User: The target is the ribosomal protein eL8/eL30/eS12/Gadd45 domain-containing protein from an Alphaproteobacteria bacterium: MVKHPKHRKHKPRAQLVRCVPIPDGRVVLDLSEKLPVPQSLWIGEHPDVWERMHRHDAFSAWFGYAVDASSLIRQGEHAYREAALRHISLAQKARDLVLGYEDVMRALTFKQLDCVIIATDAGASDASKIRANTAHASISCHSFGTRATLGAAVGRHAQVFLGVRSGAFAEKIDYYIQRNTRFMLHLSL

The starting minibinder has 65 residues: MSEEEKYEKDRKELIKEAKELIKLFEKDDPNFAKKLVKLGEKYGDMFFEVKFEKFPGFVISGKRN

What is the site like?

Model: It includes a target strand running from Ser40 to Gly44, nonpolar helix residues such as Val49, Met53 and Trp62, and polar ones such as Asp48, Arg52 and His56. All structures and binding outcomes here come from computation, not measurement.

User: Does the candidate with binder swaps F25L and F32Y bind more tightly than the start?

Model: No, less tightly, by prediction. Phe25 in the binder's first helix loses its ring, and Phe32 in its second gains a hydroxyl. Neither design docks reliably, so contacts cannot explain the difference.

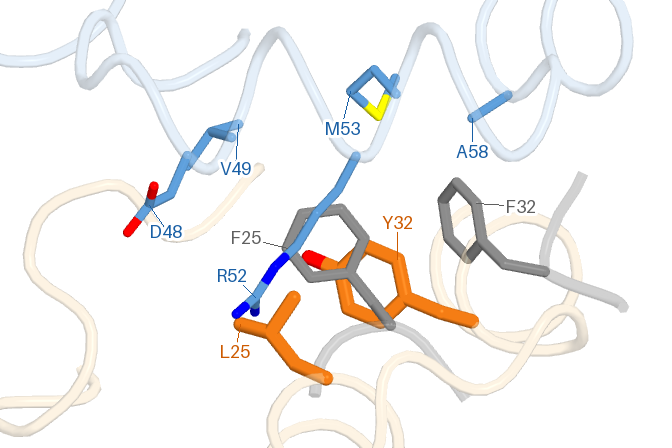
F25L and F32Y near target Val49, Arg52 and Met53, with old side chains gray, new ones orange and target residues blue. Throughout, dashed lines are the polar contacts of just the one model drawn; some don't hold up in repeat predictions, and the text doesn't count them.

User: Would you expect R11Y, F48I, K51E and F58P to loosen the hold?

Model: No, the predicted hold tightens, and this candidate becomes the parent sequence for further swaps. A credible pose appears, with binder loop residue Pro58 grazing target Leu16 and Gly44. The other new residues make no lasting contact, so the cause is unclear.

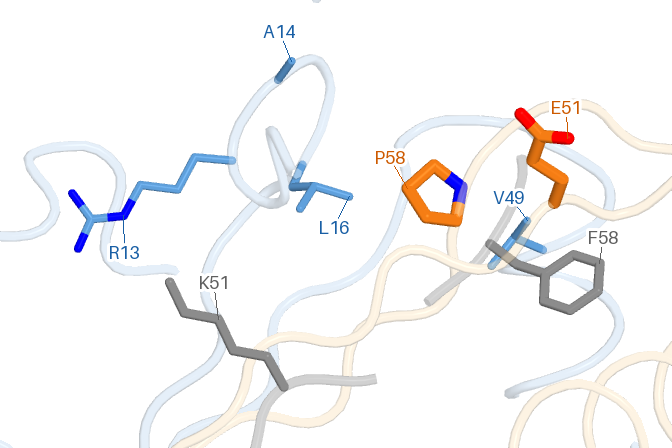
F58P and K51E with target Arg13, Ala14 and Leu16.

User: Do E26N, K63E, R64F and N65D enhance binding?

Model: No, they reduce modelled binding. In a shifted pose, binder Asn26 gains a backbone hydrogen bond to target Arg52, and Glu63 trades backbone pairing with target Ser40 for a salt bridge to Arg18. Binder Phe64 loses arginine's grip on target Trp62, while Asp65 only brushes target Arg8. The losses may outweigh the gains.

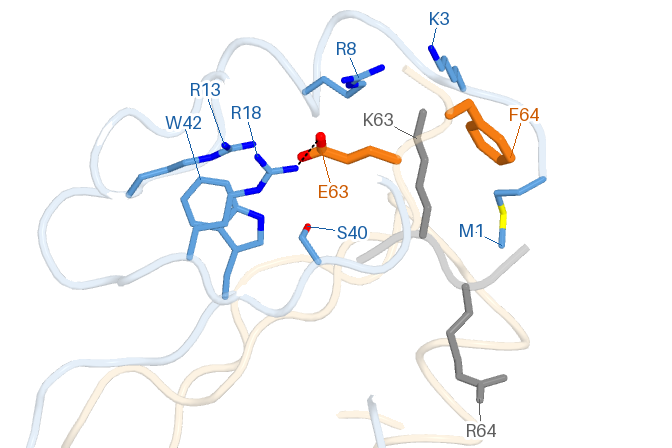
K63E and R64F near target Arg18 and Ser40, with the old binder laid onto the new pose.

User: Explain what I60Q and R64Y do to binding.

Model: They greatly impair predicted binding, leaving no reliable pose. Ile60, on the binder's second strand, lightly touches target Leu41, Trp42 and Ile43, greasy surroundings that may suit glutamine poorly. Tyrosine also replaces the binder arginine that holds target Trp62.

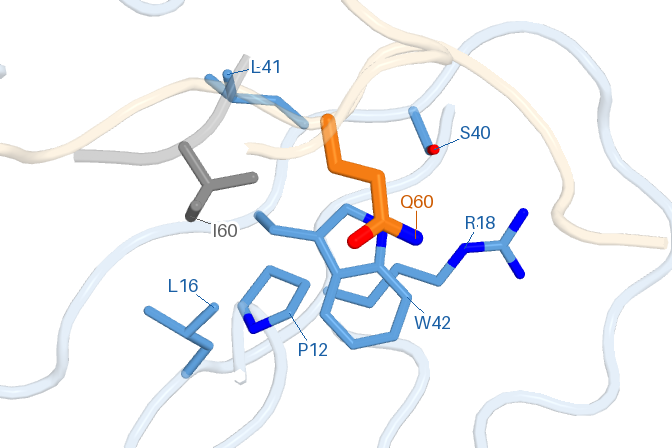
I60Q on the parent's pose, near target Leu16, Leu41 and Trp42.

User: What do E8L and F32Y do to affinity?

Model: They reduce computed affinity, and docking becomes uncertain. In the parent sequence, Glu8 skims target His4 and Lys6, while Phe32 rests against target Met53 and Ala58. A hydroxyl may be unwelcome on that nonpolar patch, though F32Y is not isolated.

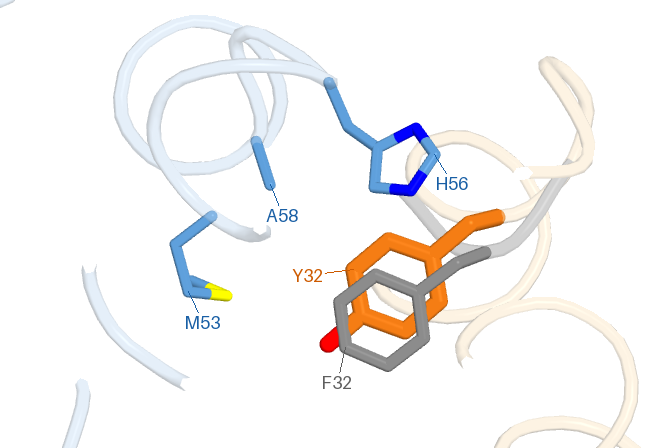
F32Y beside target Met53, His56 and Ala58.

User: Does the candidate with Y7N, Y11H, L36V and G57I bind more tightly than the parent sequence?

Model: No, it is predicted to bind less tightly, without a dependable pose. Of the replaced binder residues, only Leu36 in the second helix steadily touches the target, at Met53 and Trp62. Valine is shorter and less suited to helices, which may contribute.

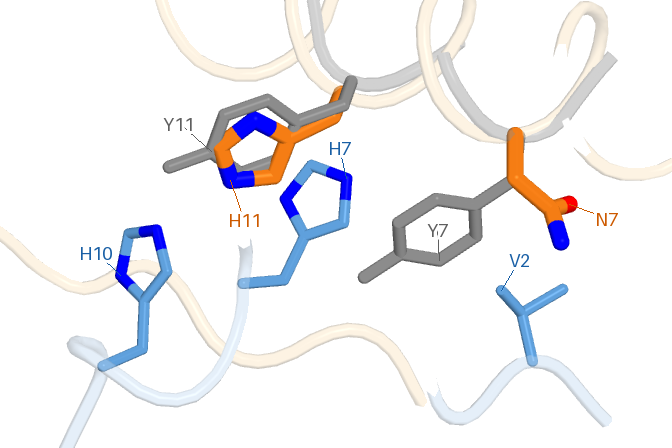
Y7N and Y11H on the parent's pose, near target His7 and His10.

User: Would Y11R and F25L loosen the hold?

Model: No, the predicted hold is about the same, and the parent sequence stays. Binder position 11 has no steady contact either way. Leu25 preserves phenylalanine's packing against target Val49 and Arg52 and its backbone hydrogen bond, suggesting the ring is dispensable in this pose.

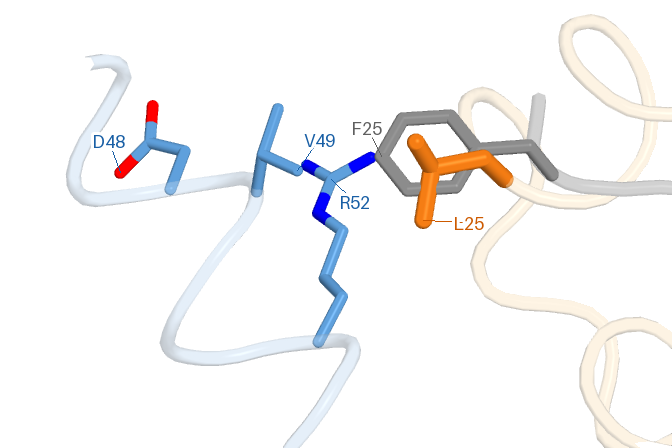
F25L beside target Asp48, Val49 and Arg52.

User: Do Y11F, F32D, A33L and I60Q enhance binding?

Model: No, they sharply reduce modelled binding, and no clear pose remains. Binder Asp32 puts charge where phenylalanine meets target Met53, Leu33 adds bulk where alanine meets target Ala58, and Gln60 again makes a nonpolar position polar. Any of these could hurt.

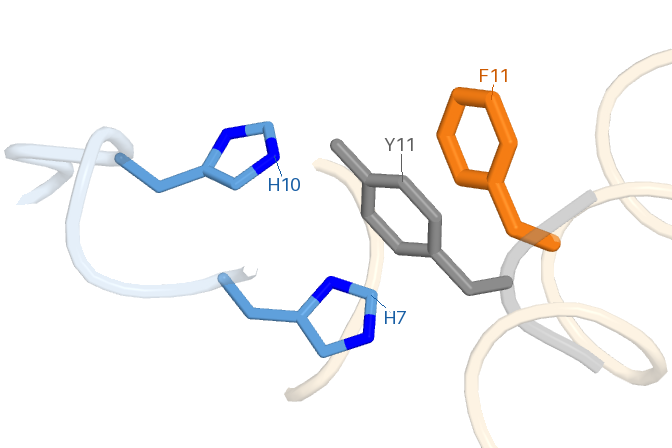
Y11F on the parent's pose, near target His7 and His10.

User: Explain what Y11R and P56D do.

Model: They leave predicted binding essentially unchanged, so neither is kept. Binder loop position 56 gives up packing on target His46 for glancing contacts with Pro12 and Ala14. Binder Pro30 settles against target His56, perhaps compensating.

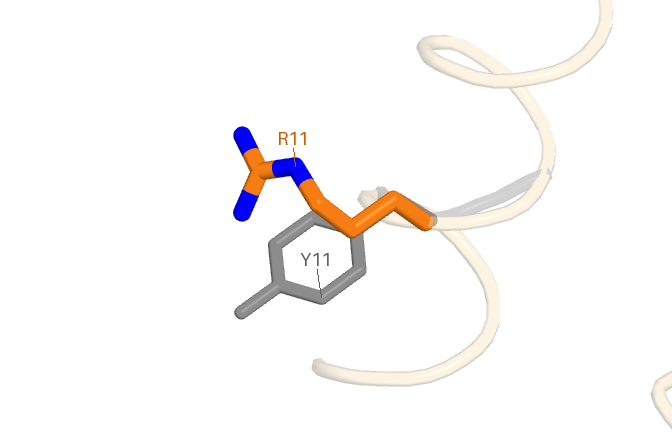
Y11R with the old binder laid onto the new pose and no target residue near enough to draw.

User: What do L36A and E49K do to affinity?

Model: They greatly reduce expected affinity, and the pose becomes unreliable. Alanine probably cannot fill binder Leu36's place against target Met53 and Trp62. Glu49, on the binder's first strand, has no stable contact, but reversing its charge could still matter.

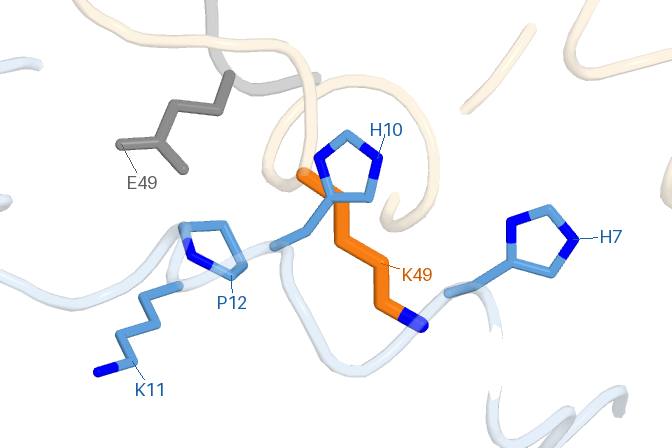
E49K on the parent's pose, near target His10 and Lys11.

User: Does pairing L36A with R64Q give tighter binding?

Model: No, computed binding is weaker, with no trustworthy pose. Both swaps replace binder side chains that lie against target Trp62, plausibly weakening that patch.

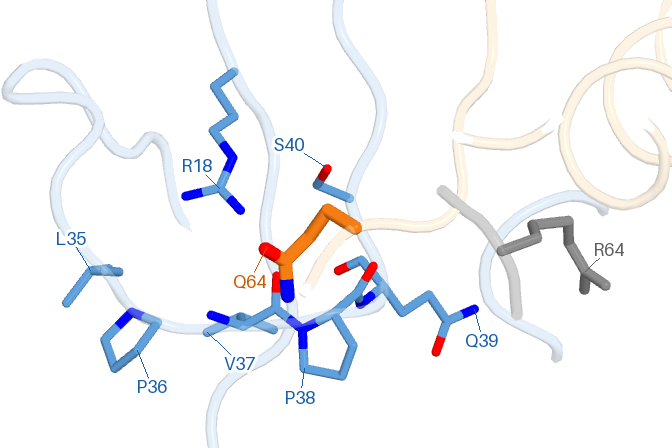
R64Q on the parent's pose, near target Pro38, Gln39 and Ser40.

User: Would you expect L36A with E49R to loosen the hold?

Model: Yes, the predicted hold loosens greatly, and docking is again uncertain. Binder Leu36's lost packing is a shared suspect. Both L36A candidates with a positive residue at 49 fare especially badly, possibly through repulsion from the target's basic N-terminal stretch.

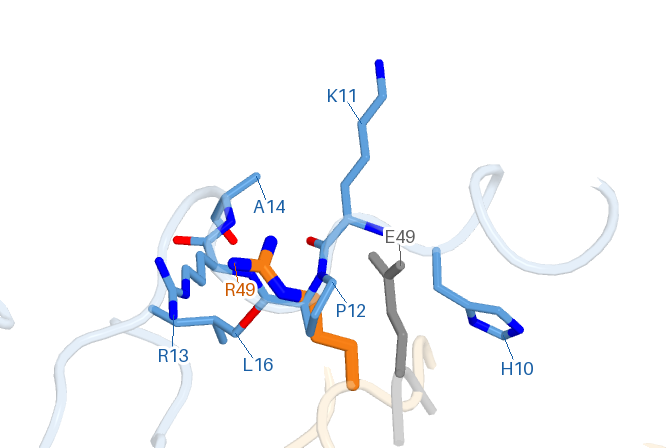
E49R on the parent's pose, near target His10, Lys11 and Arg13.

User: Do F52Y and K63V enhance binding?

Model: Yes, they enhance predicted binding, giving a new parent sequence. Binder Val63 keeps the backbone pairing with target Ser40, and valine's preference for strands may help. Position 52 has no steady contact before or after. As the pose shifts, binder Phe47 meets target Trp62 and Ile48 meets target Trp42, while binder Lys54 leaves the like-charged target Arg52.

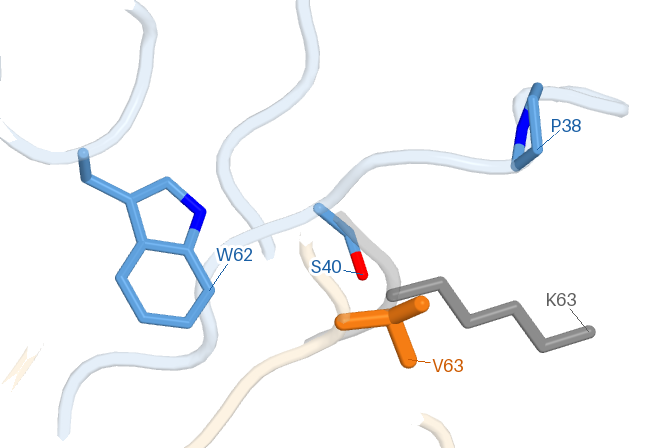
K63V with target Pro38, Ser40 and Trp62.

User: Explain what V63Y and R64L do to binding.

Model: They impair modelled binding. The pose moves, binder Tyr63 loses the pairing with target Ser40 and merely grazes Arg8, and binder Leu64 lets go of target Trp62. Leucine's side chain cannot donate a hydrogen bond as arginine's does, which may explain part of the loss.

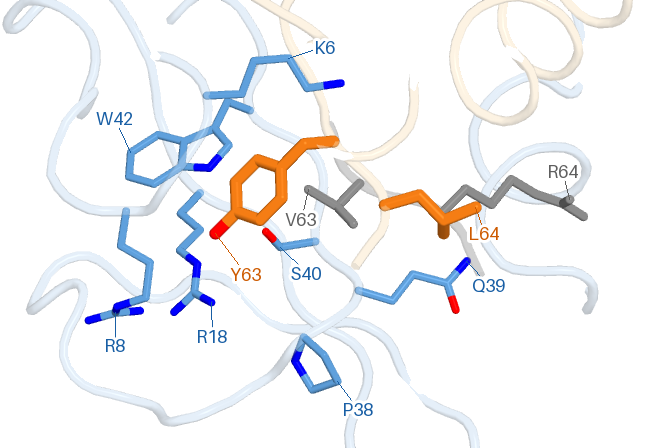
V63Y and R64L with target Arg8, Ser40 and Trp42.

User: What do G57E and R64K do to affinity?

Model: They raise predicted affinity greatly, and both enter the parent sequence. Binder Lys64, like arginine, lies against target Trp62 and hydrogen-bonds to its backbone, while Glu57 newly brushes target Ala14. The pose shifts, bringing binder Asp28 and Pro30 against target Arg55 and His56, though binder Phe32 and Leu36 leave target Met53. That rearrangement may explain the gain, but neither swap can be credited alone.

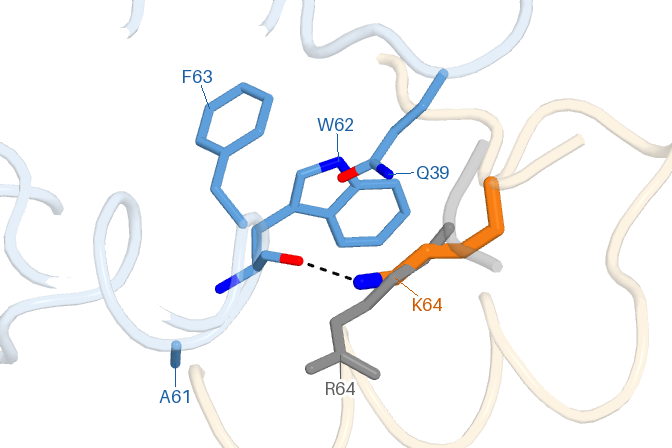
R64K beside target Gln39, Ala61 and Trp62.

User: Does the candidate with E4F, Y7H, D29Q and E49D bind more tightly?

Model: No, far less tightly by prediction, with no convincing pose. In the parent sequence, Tyr7 leans on target His4, Asp29 and Glu49 skim target His56 and His10 respectively, and Glu4 has no steady partner. Losing tyrosine's packing may matter, but the contacts single out no cause.

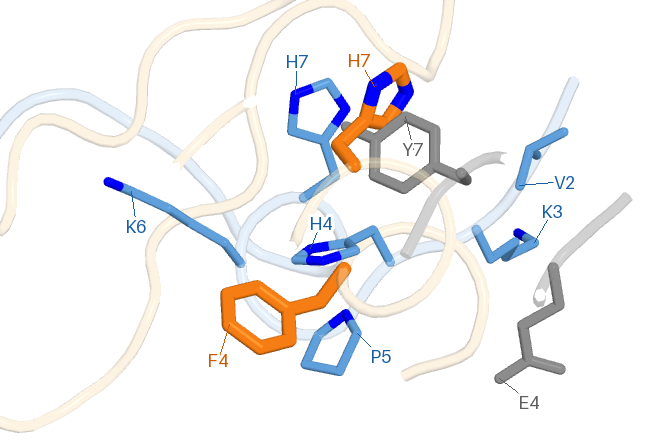
Y7H and E4F on the parent's pose, near target Lys3, His4 and Pro5.

User: Which design is best overall?

Model: The predictions favor the one carrying R11Y, F48I, K51E, F52Y, G57E, F58P, K63V and R64K, which docks confidently and far surpasses the start: MSEEEKYEKDYKELIKEAKELIKLFEKDDPNFAKKLVKLGEKYGDMFIEVEYEKFPEPVISGVKN

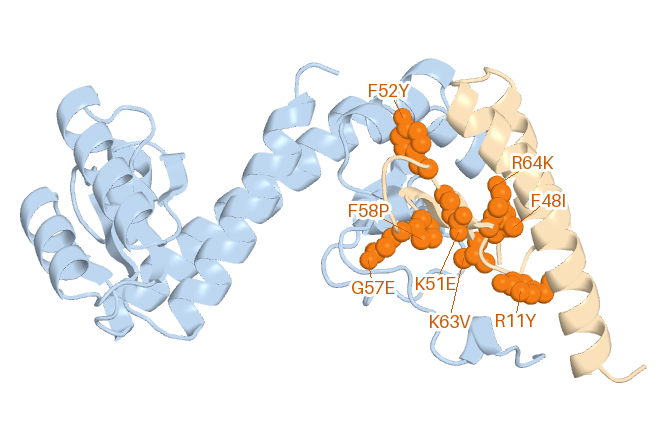
The final complex, with the target pale blue, the binder pale orange and side chains that differ from the start as orange spheres.

User: What does this target want from a binder?

Model: The predictions favor a binder strand whose Val59, Ser61 and Val63 pair through their backbones with target Gly44, Trp42 and Ser40. Alongside it, they favor nonpolar binder side chains: Ile60 against target Ile43, Val49 and Met53, phenylalanine or possibly leucine at 25 against target Val49, small Ala33 against target Ala58, and Leu36 and Val37 against target Trp62. Binder position 64 appears to suit a long hydrogen-bond donor such as lysine.

Polar contacts complete the modelled interface. Binder Asp28 and Lys54 form salt bridges with target Arg55 and Asp48 respectively, and in the final pose binder Tyr52 hydrogen-bonds to target Asp48 and Arg52.

Because the swaps come in groups, the warnings are inferences. The predictions disfavor shrinking binder Leu36, adding polarity at 32 or 60, placing positive charge at 49, putting uncharged residues at 64, and breaking the backbone pairing at 63.